Designing a minibinder for a plant SKP1-like protein

Target, an SKP1-like protein from Mesangiospermae: MSSTRKITLKSSDGETFEIDEVVAMESQTIKHVIEAGCVDDAGIPLLQVTRNILAKVIEYCKKHVEATSSEEKPSEDALNAWDTEFLKVDPYTLMKLTLAANYLNIKNLYDLTCKTIADMMKNKPPEEIRETFNIVNDYTPEEEAEVRQEHYQAFQWL

Starting binder: RRRRRRRAARRPRVRKIIRKIIKNVARELIKDEKDAKLAAPPGDDDDDDEIYDKAIYLIIWLIRAFDDDDDWRRR

A model of the two together, with the target as the first chain:
């Protein structure tokens, strides 16, 4: 039985999406807004998620709500296979989904995207990683040193 | 006097997000490295350099995502 209550989300580039509240609740960020009563007729603005990325986030959330609420529940393996196929996207979209999942606090999607990124880096030398992710490194040696210095703490944890 | 544009990576909130992602991706890479080490001959420490070199490209990739996305300006 699906919820009849609808939540309107507005992407950063002005597209609106009307979804079931139970789907919106997959995001802890959106859940907090709903529970605080901070929803008006204009909907919940998502200032860091563009329309194409929001559409994919909603697709993920709908699938996972459906998987938990339908009488014909997919197996864990079937849902895992769907998740794998869902993230067969270009690297830019994968990165944007990672950032969107972090912004929206959708832990399962965030963990899945981070794992997918790591899988794409496996068994590849650094030069192939640049090509795999379409990274243009036009930093000067000085700029690269600044980046390394600014993010040194992350490397220490490795 | 010419002011340098600040890269998004110099913003504290952006740095926190990047570090979180790098940490989680690195954790997955380290898990797979342990599996590889169980299968590989001992005595080669090149893995630390490789992880570091991979991480720098991922950091650059994430920085460019923030620099290309003007949504951070609107906030």
């Amino acid at each position: 039985m699906s919820s009849t209550r609808k939540i309107t989300l507005k992407s950063s580039d002005g597209e609106t999406f009307e979804i079931d509240e139970v789907v919106a609740m997959e995001s802890q960020t959106i859940k907090h807004v709903i529970e605080a009563g901070c929803v008006d007729d204009a909907g919940i603005p998502l200032l860091q998620v563009t329309r194409n990325i929001l559409a994919k986030v909603i697709e993920y959330c709908k699938k996972h709500v459906e998987a938990t609420s339908s009488e014909e529940k997919p197996s864990e393996d079937a849902l895992n296979a769907w998740d794998t196929e869902f993230l067969k996207v270009d690297p830019y979209t994968l990165m944007k989904l990672t950032l969107a999942a972090n912004y929206l606090n959708i832990k399962n999607l965030y963990d899945l995207t981070c794992k997918t990124i790591a899988d794409m880096m496996k068994n590849k030398p650094p030069e192939e990683i640049r090509e795999t992710f379409n990274i243009v490194n036009d930093y000067t040696p000085e700029e690269e040193a600044e980046v390394r210095q600014e993010h040194y703490q992350a490397f220490q944890w490795l | 006097r010419r002011r340098r544009r600040r890269r998004a990576a110099r913003r504290p909130r952006v740095r926190k997000i990047i570090r979180k992602i790098i940490k989680n991706v690195a954790r997955e890479l380290i898990k797979d490295e342990k599996d590889a080490k169980l299968a590989a001959p001992p005595g080669d420490d090149d893995d630390d350099d490789e992880i570091y070199d991979k991480a720098i490209y991922l950091i650059i990739w994430l920085i460019r995502a923030f620099d290309d996305d003007d949504d951070w300006r609107r906030r």

All structures and binding outcomes here are computed estimates, untested by experiment.

Q: In the opening round, how is predicted binding affected by the binder swaps Ala9→Lys, Tyr52→Gln and Ile56→Thr?

A: Negatively. In the binder's second helix, Tyr52 lies against target Arg148 and Phe155 and hydrogen-bonds to the arginine, whereas Gln only grazes them. Thr56 adds its own hydrogen bond to Arg148, and Lys9, in the leading loop, finds no lasting partner. The lost aromatic surface may be the cost. The starting design stays.

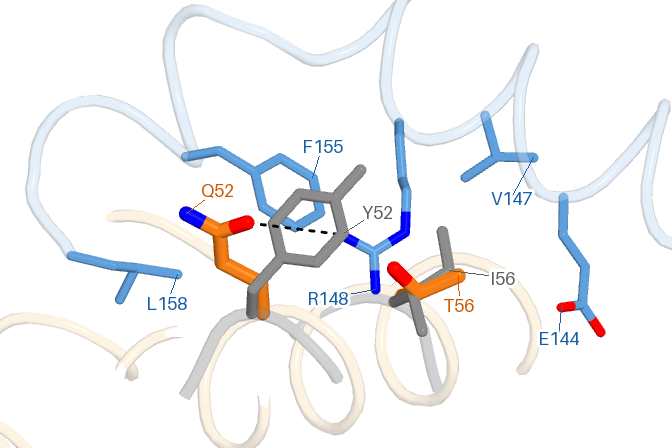
Ile56→Thr and Tyr52→Gln near target Arg148 and Phe155, with old side chains gray, new ones orange and target residues blue. Only one of the repeated predictions is pictured each time, with dashes for its possible hydrogen bonds; a bond that most other predictions lack is treated as absent in the text.

Q: True or false: Glu28→Tyr is predicted to outperform the starting design.

A: True, and it carries forward. In the first helix, Glu28 touches target Lys115 and Ala118, while Tyr rests on Cys114 and Lys115. A broad ring probably covers this partly nonpolar surface better. Binder Asn24 also switches its hydrogen bond from target Tyr110 to Asp111.

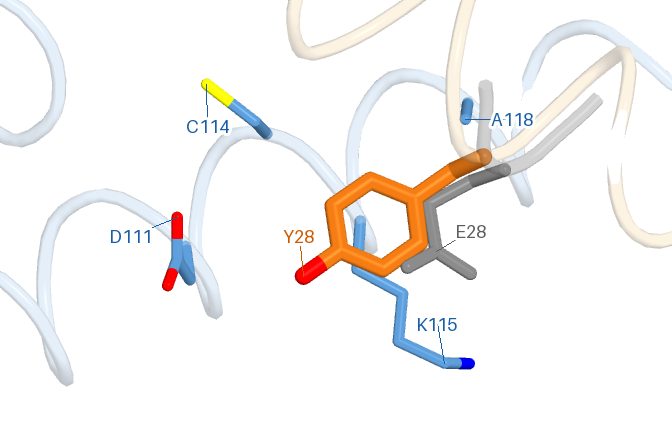
Glu28→Tyr beside target Cys114, Lys115 and Ala118.

Q: Is predicted binding preserved, improved or reduced following Arg6→Met and Arg64→Lys?

A: Preserved, and neither swap is kept. Lys64, in the second helix, retains the salt bridge to target Asp138 but leaves Val136. Met6 trades its bridge to Asp138 for contact with target Tyr139. Binder Arg5 then pairs with Asp138, which may compensate.

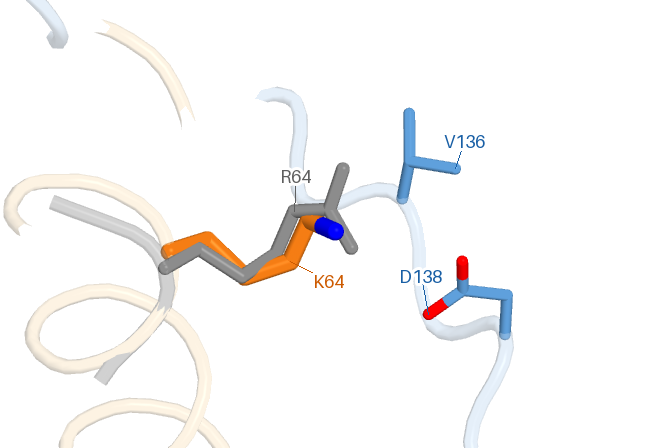
Arg64→Lys beside target Val136 and Asp138.

Q: What's the likely effect of Arg6→Gly, Lys54→Met and Ile59→Leu?

A: Likely a large loss in binding, so all are dropped. The binder can no longer be placed reliably, leaving only the old contacts as clues. Arg6 pairs with target Asp138, and Ile59 nestles against target Val147, His151 and Phe155. Lys54, in the second helix, hydrogen-bonds to the target backbone at Met121 and Lys124. Methionine's side chain cannot make those bonds, making it a suspect.

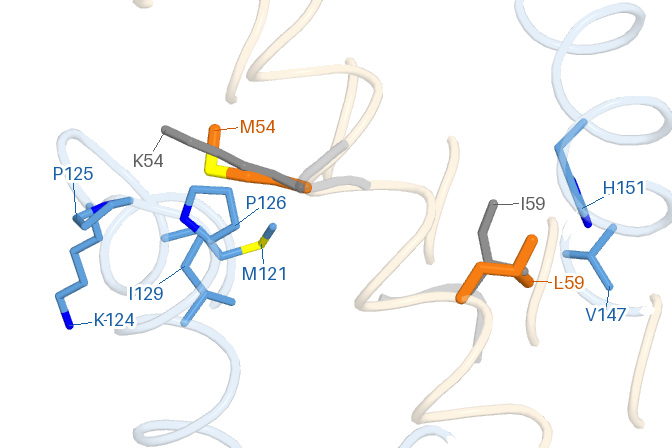
Lys54→Met and Ile59→Leu near target Met121, Lys124, Val147 and His151.

Q: How is predicted binding affected by Val25→Arg, Glu50→Asp and Ile60→Trp?

A: Very negatively, and none is kept. The model settles on no trustworthy arrangement. Beforehand, Val25 of the first helix fits against target Cys114, Ile117 and Ala118, while Glu50 touches target Pro126 and Ile60 meets Tyr139. A long, charged arginine plausibly clashes with that small nonpolar site, though the bulky tryptophan could also be responsible.

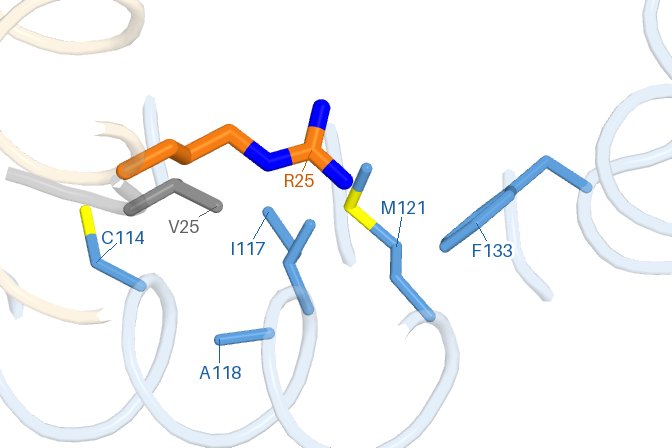
Val25→Arg, laid onto the earlier design's pose, near target Cys114, Ile117 and Ala118.

Q: True or false: Tyr28→Gln, Glu50→Asp and Arg73→Ala together should bind better than the best design so far.

A: False, they are predicted to underperform and are discarded. Gln28 keeps target Lys115 but loses Cys114. Asp50 still touches target Pro126, and binder position 73 has no stable partner either way. Losing the ring is the likeliest cause, since neither Glu nor Gln reaches Cys114 as Tyr does.

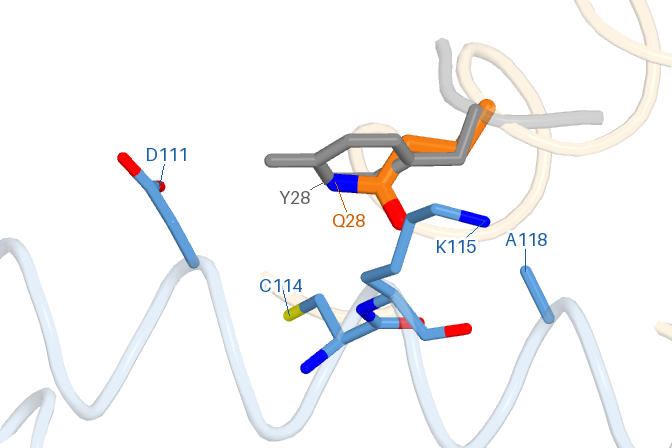
Tyr28→Gln beside target Cys114 and Lys115.

Q: Do Arg6→Lys and Ile21→Val preserve, improve or reduce modeled binding?

A: They preserve it, and the best design so far stands. In the first helix, the smaller Val21 still meets target Thr98 and Tyr110, and its backbone hydrogen-bonds to that tyrosine. Lys6 loses the salt bridge to target Asp138, suggesting that this loop contact is dispensable.

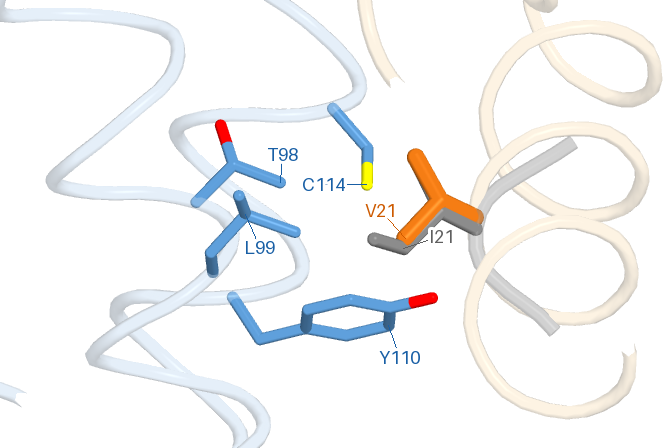
Ile21→Val beside target Thr98 and Tyr110.

Q: What's the likely effect of Ile56→Trp, Ile59→Lys and Ile60→Leu?

A: Likely a gain in binding, and all carry forward. Along the second helix, Ile56 touches target Val147 and Arg148, and Trp extends that to Glu144 and His151. Lys59 gives up target Phe155 but keeps Val147 and His151 and forms a salt bridge with Glu150. Leu60 adds target Ile135 and Asn137 to the existing Tyr139 contact. Broader coverage may explain the gain, though no swap can be credited alone.

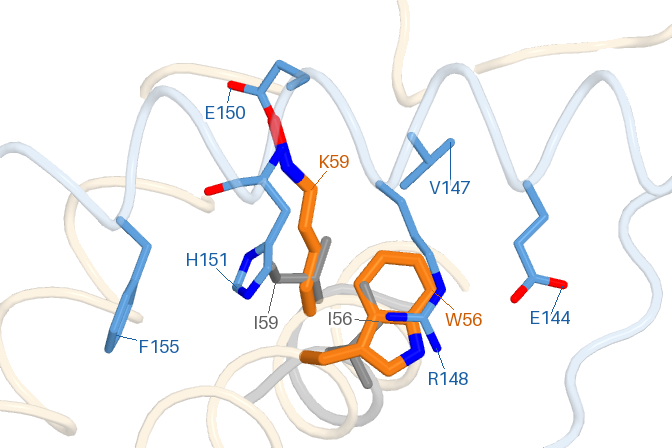
Ile56→Trp and Ile59→Lys near target Glu144, Val147, Arg148, Glu150 and His151.

Q: How is predicted binding affected by Arg5→Met, Asp32→Glu and Asp53→Tyr?

A: It isn't, really, so they are left behind. At the end of the first helix, Glu32 escapes the like charge of target Asp119 and forms a salt bridge with Lys122. Neither Met5 nor Tyr53 engages the target steadily. The better charge pairing brings no net benefit, perhaps because water competes for it.

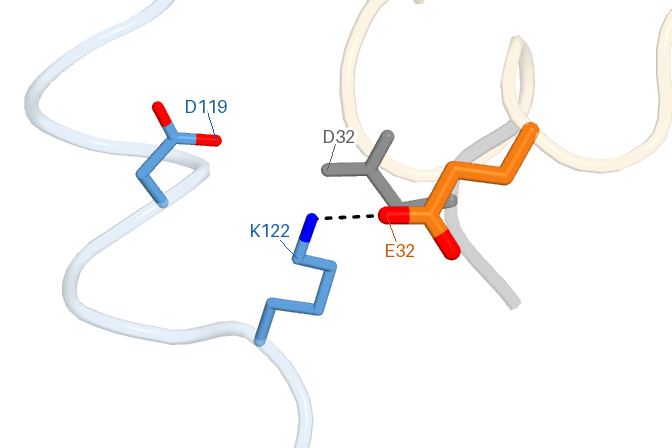
Asp32→Glu beside target Asp119 and Lys122.

Q: True or false: Asp53→Glu alone is expected to bind better than the best design so far.

A: False, the two would roughly tie, and Asp stays. The longer side chain reaches from the second helix to target Pro126 and pairs with Arg148, where Asp has no consistent contact. An added salt bridge need not improve the prediction.

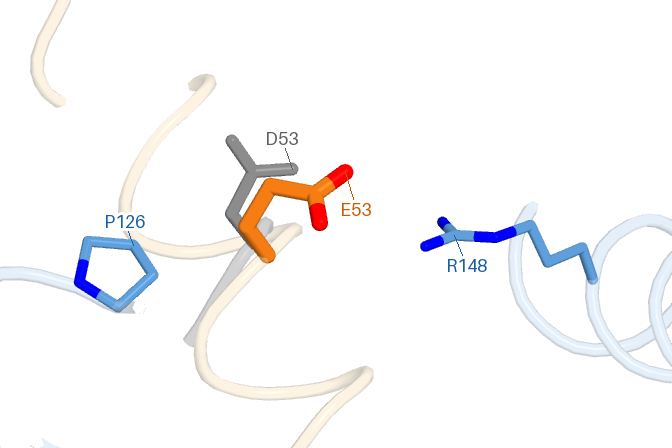
Asp53→Glu beside target Pro126 and Arg148.

Q: Is predicted binding preserved, improved or reduced following Lys54→Val?

A: Greatly reduced, so Lys stays. It hydrogen-bonds to the target backbone at Met121 and Lys122 and lies along Met121 and Ile129. Val retains only the nonpolar contact with Met121, and binder Trp56 also loses target His151. The site seems to need both lysine's reach and its amino group, which would fit the earlier loss in the round containing Met54.

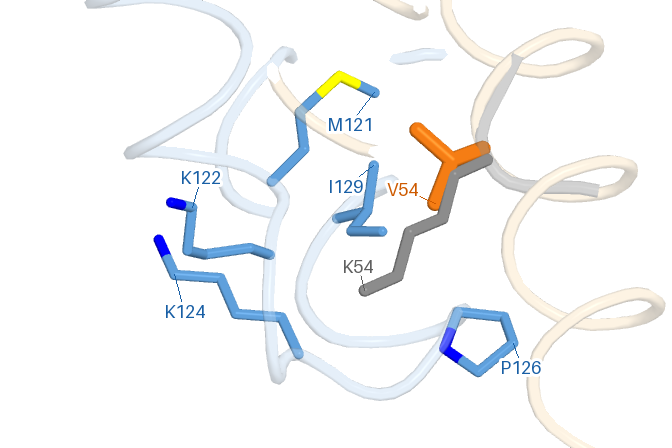
Lys54→Val near target Met121, Lys122 and Ile129.

Q: What's the likely effect of Ile17→Ala and Tyr57→Glu?

A: Likely a gain in binding, and both carry forward. In the second helix, Glu57 gives up tyrosine's contact with target Ile135 but keeps Pro126 and Arg130, now forming a salt bridge with the arginine. Position 17, in the first helix, only brushes the target with either residue. The new charge pair is a plausible cause, although it is not isolated and other contacts shift: binder Lys59 loses its bridge to target Glu150, while binder Arg4 and Arg7 pair with target Glu146 and Asp138.

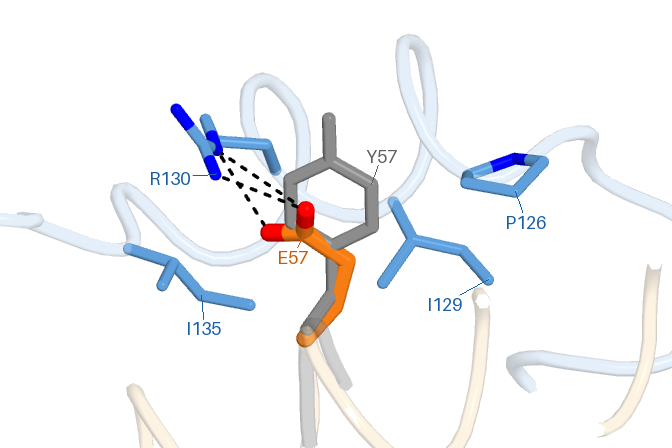
Tyr57→Glu near target Pro126, Arg130 and Ile135.

Q: How is predicted binding affected by Asp53→Glu, Trp72→Phe and Arg73→Pro?

A: Hardly at all, and none is adopted. Glu53 again pairs with target Arg148. At the far end of the second helix, Trp72 leans on target Ser12, Leu47 and Gln48, but Phe72 and Pro73 make no lasting contact. This end may contribute little.

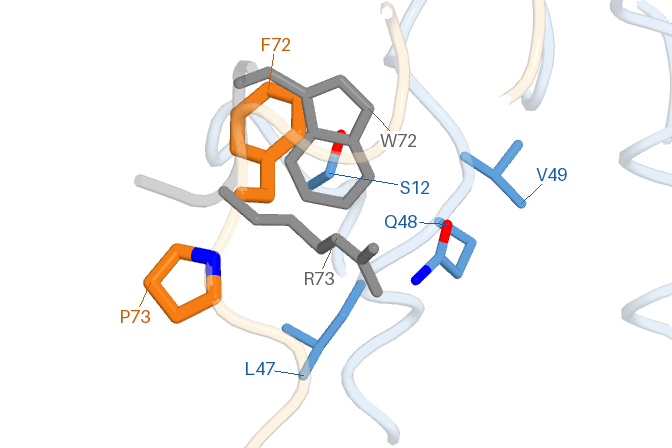
Trp72→Phe and Arg73→Pro near target Ser12, Leu47 and Gln48.

Q: True or false: Trp72→Phe by itself is predicted to outperform the best design so far.

A: False, they come out about even, and Trp stays. The smaller ring keeps target Ser12 and exchanges Leu47 and Gln48 for Asp13. These target loops appear to accept either ring.

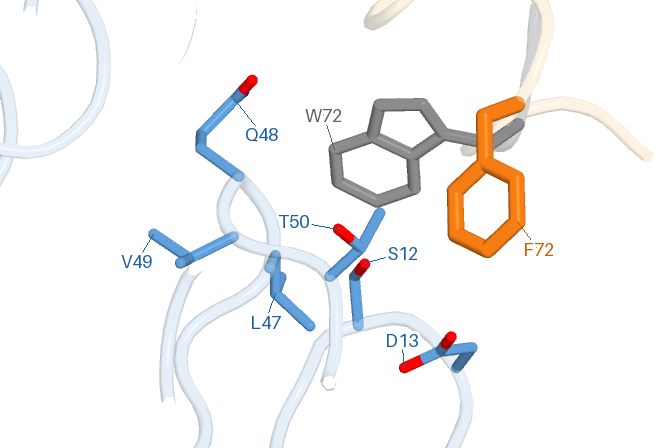
Trp72→Phe near target Ser12, Asp13, Leu47 and Gln48.

Q: Does Trp61→Phe preserve, improve or reduce expected binding?

A: It reduces it, so Trp remains. Midway along the second helix, Trp61 sits among target Pro91, Met95, Phe133 and Ile135. Phe touches all of these and Tyr92 too, so its contacts alone do not explain the loss. The larger ring may fill this hydrophobic pocket more completely.

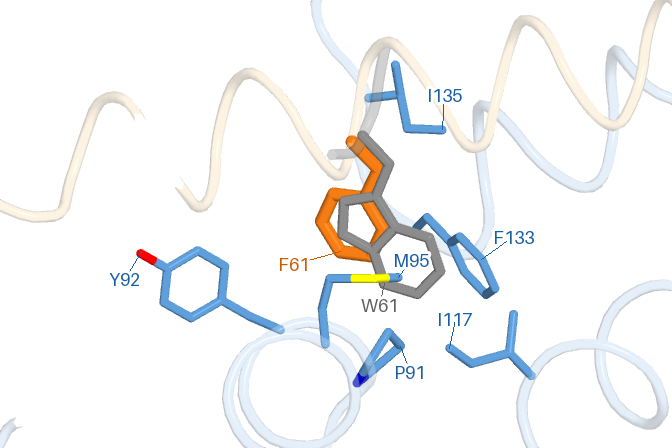
Trp61→Phe among target Pro91, Tyr92, Met95, Phe133 and Ile135.

Q: What's the likely effect of Glu57→Asn and Arg73→Thr?

A: Likely a large loss in binding, and both are dropped. Asn57 hydrogen-bonds to target Arg130 and the Pro126 backbone but cannot form a salt bridge. Thr73 loses only glancing contact with target Leu47 and Gln48, so position 57 is the stronger suspect. Being shorter and neutral, Asn may offer neither glutamate's charge nor tyrosine's surface.

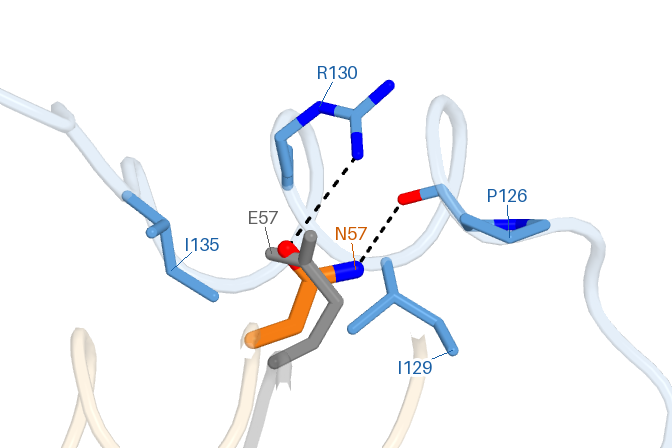
Glu57→Asn near target Pro126 and Arg130.

The best design overall carries Ile17→Ala, Glu28→Tyr, Ile56→Trp, Tyr57→Glu, Ile59→Lys and Ile60→Leu. It has a confidently modeled interface and is predicted to bind far better than the start.

Final binder: RRRRRRRAARRPRVRKAIRKIIKNVARYLIKDEKDAKLAAPPGDDDDDDEIYDKAWELKLWLIRAFDDDDDWRRR

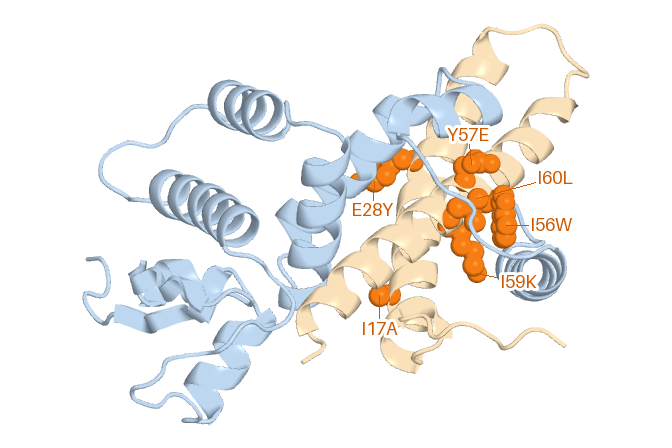
The whole final complex, with the target pale blue, the binder pale orange and side chains that differ from the start as orange spheres.

Q: What do the predictions favor in a binder for this target?

A: Single swaps give the clearest lessons. They favor binder Lys54 bonding to the target backbone around Met121, Trp61 filling the pocket by target Met95 and Phe133, and Tyr28 covering target Cys114 and Lys115.

Grouped swaps suggest an acidic residue at binder position 57 facing target Arg130, and a small nonpolar one at 25 against target Ile117 and Ala118. They also support binder Tyr52, Trp56, Lys59 and Leu60 spanning the target from Ile135 to Tyr152. Binder positions 6, 53 and 72 appear tolerant, and extra salt bridges from 32 or 53 bring no evident gain.

The predictions argue against nonpolar residues at binder position 54 and a smaller ring at 61. Less firmly, they warn against Arg at 25, Trp at 60, Asn at 57, and Gln in place of the rings at 28 and 52.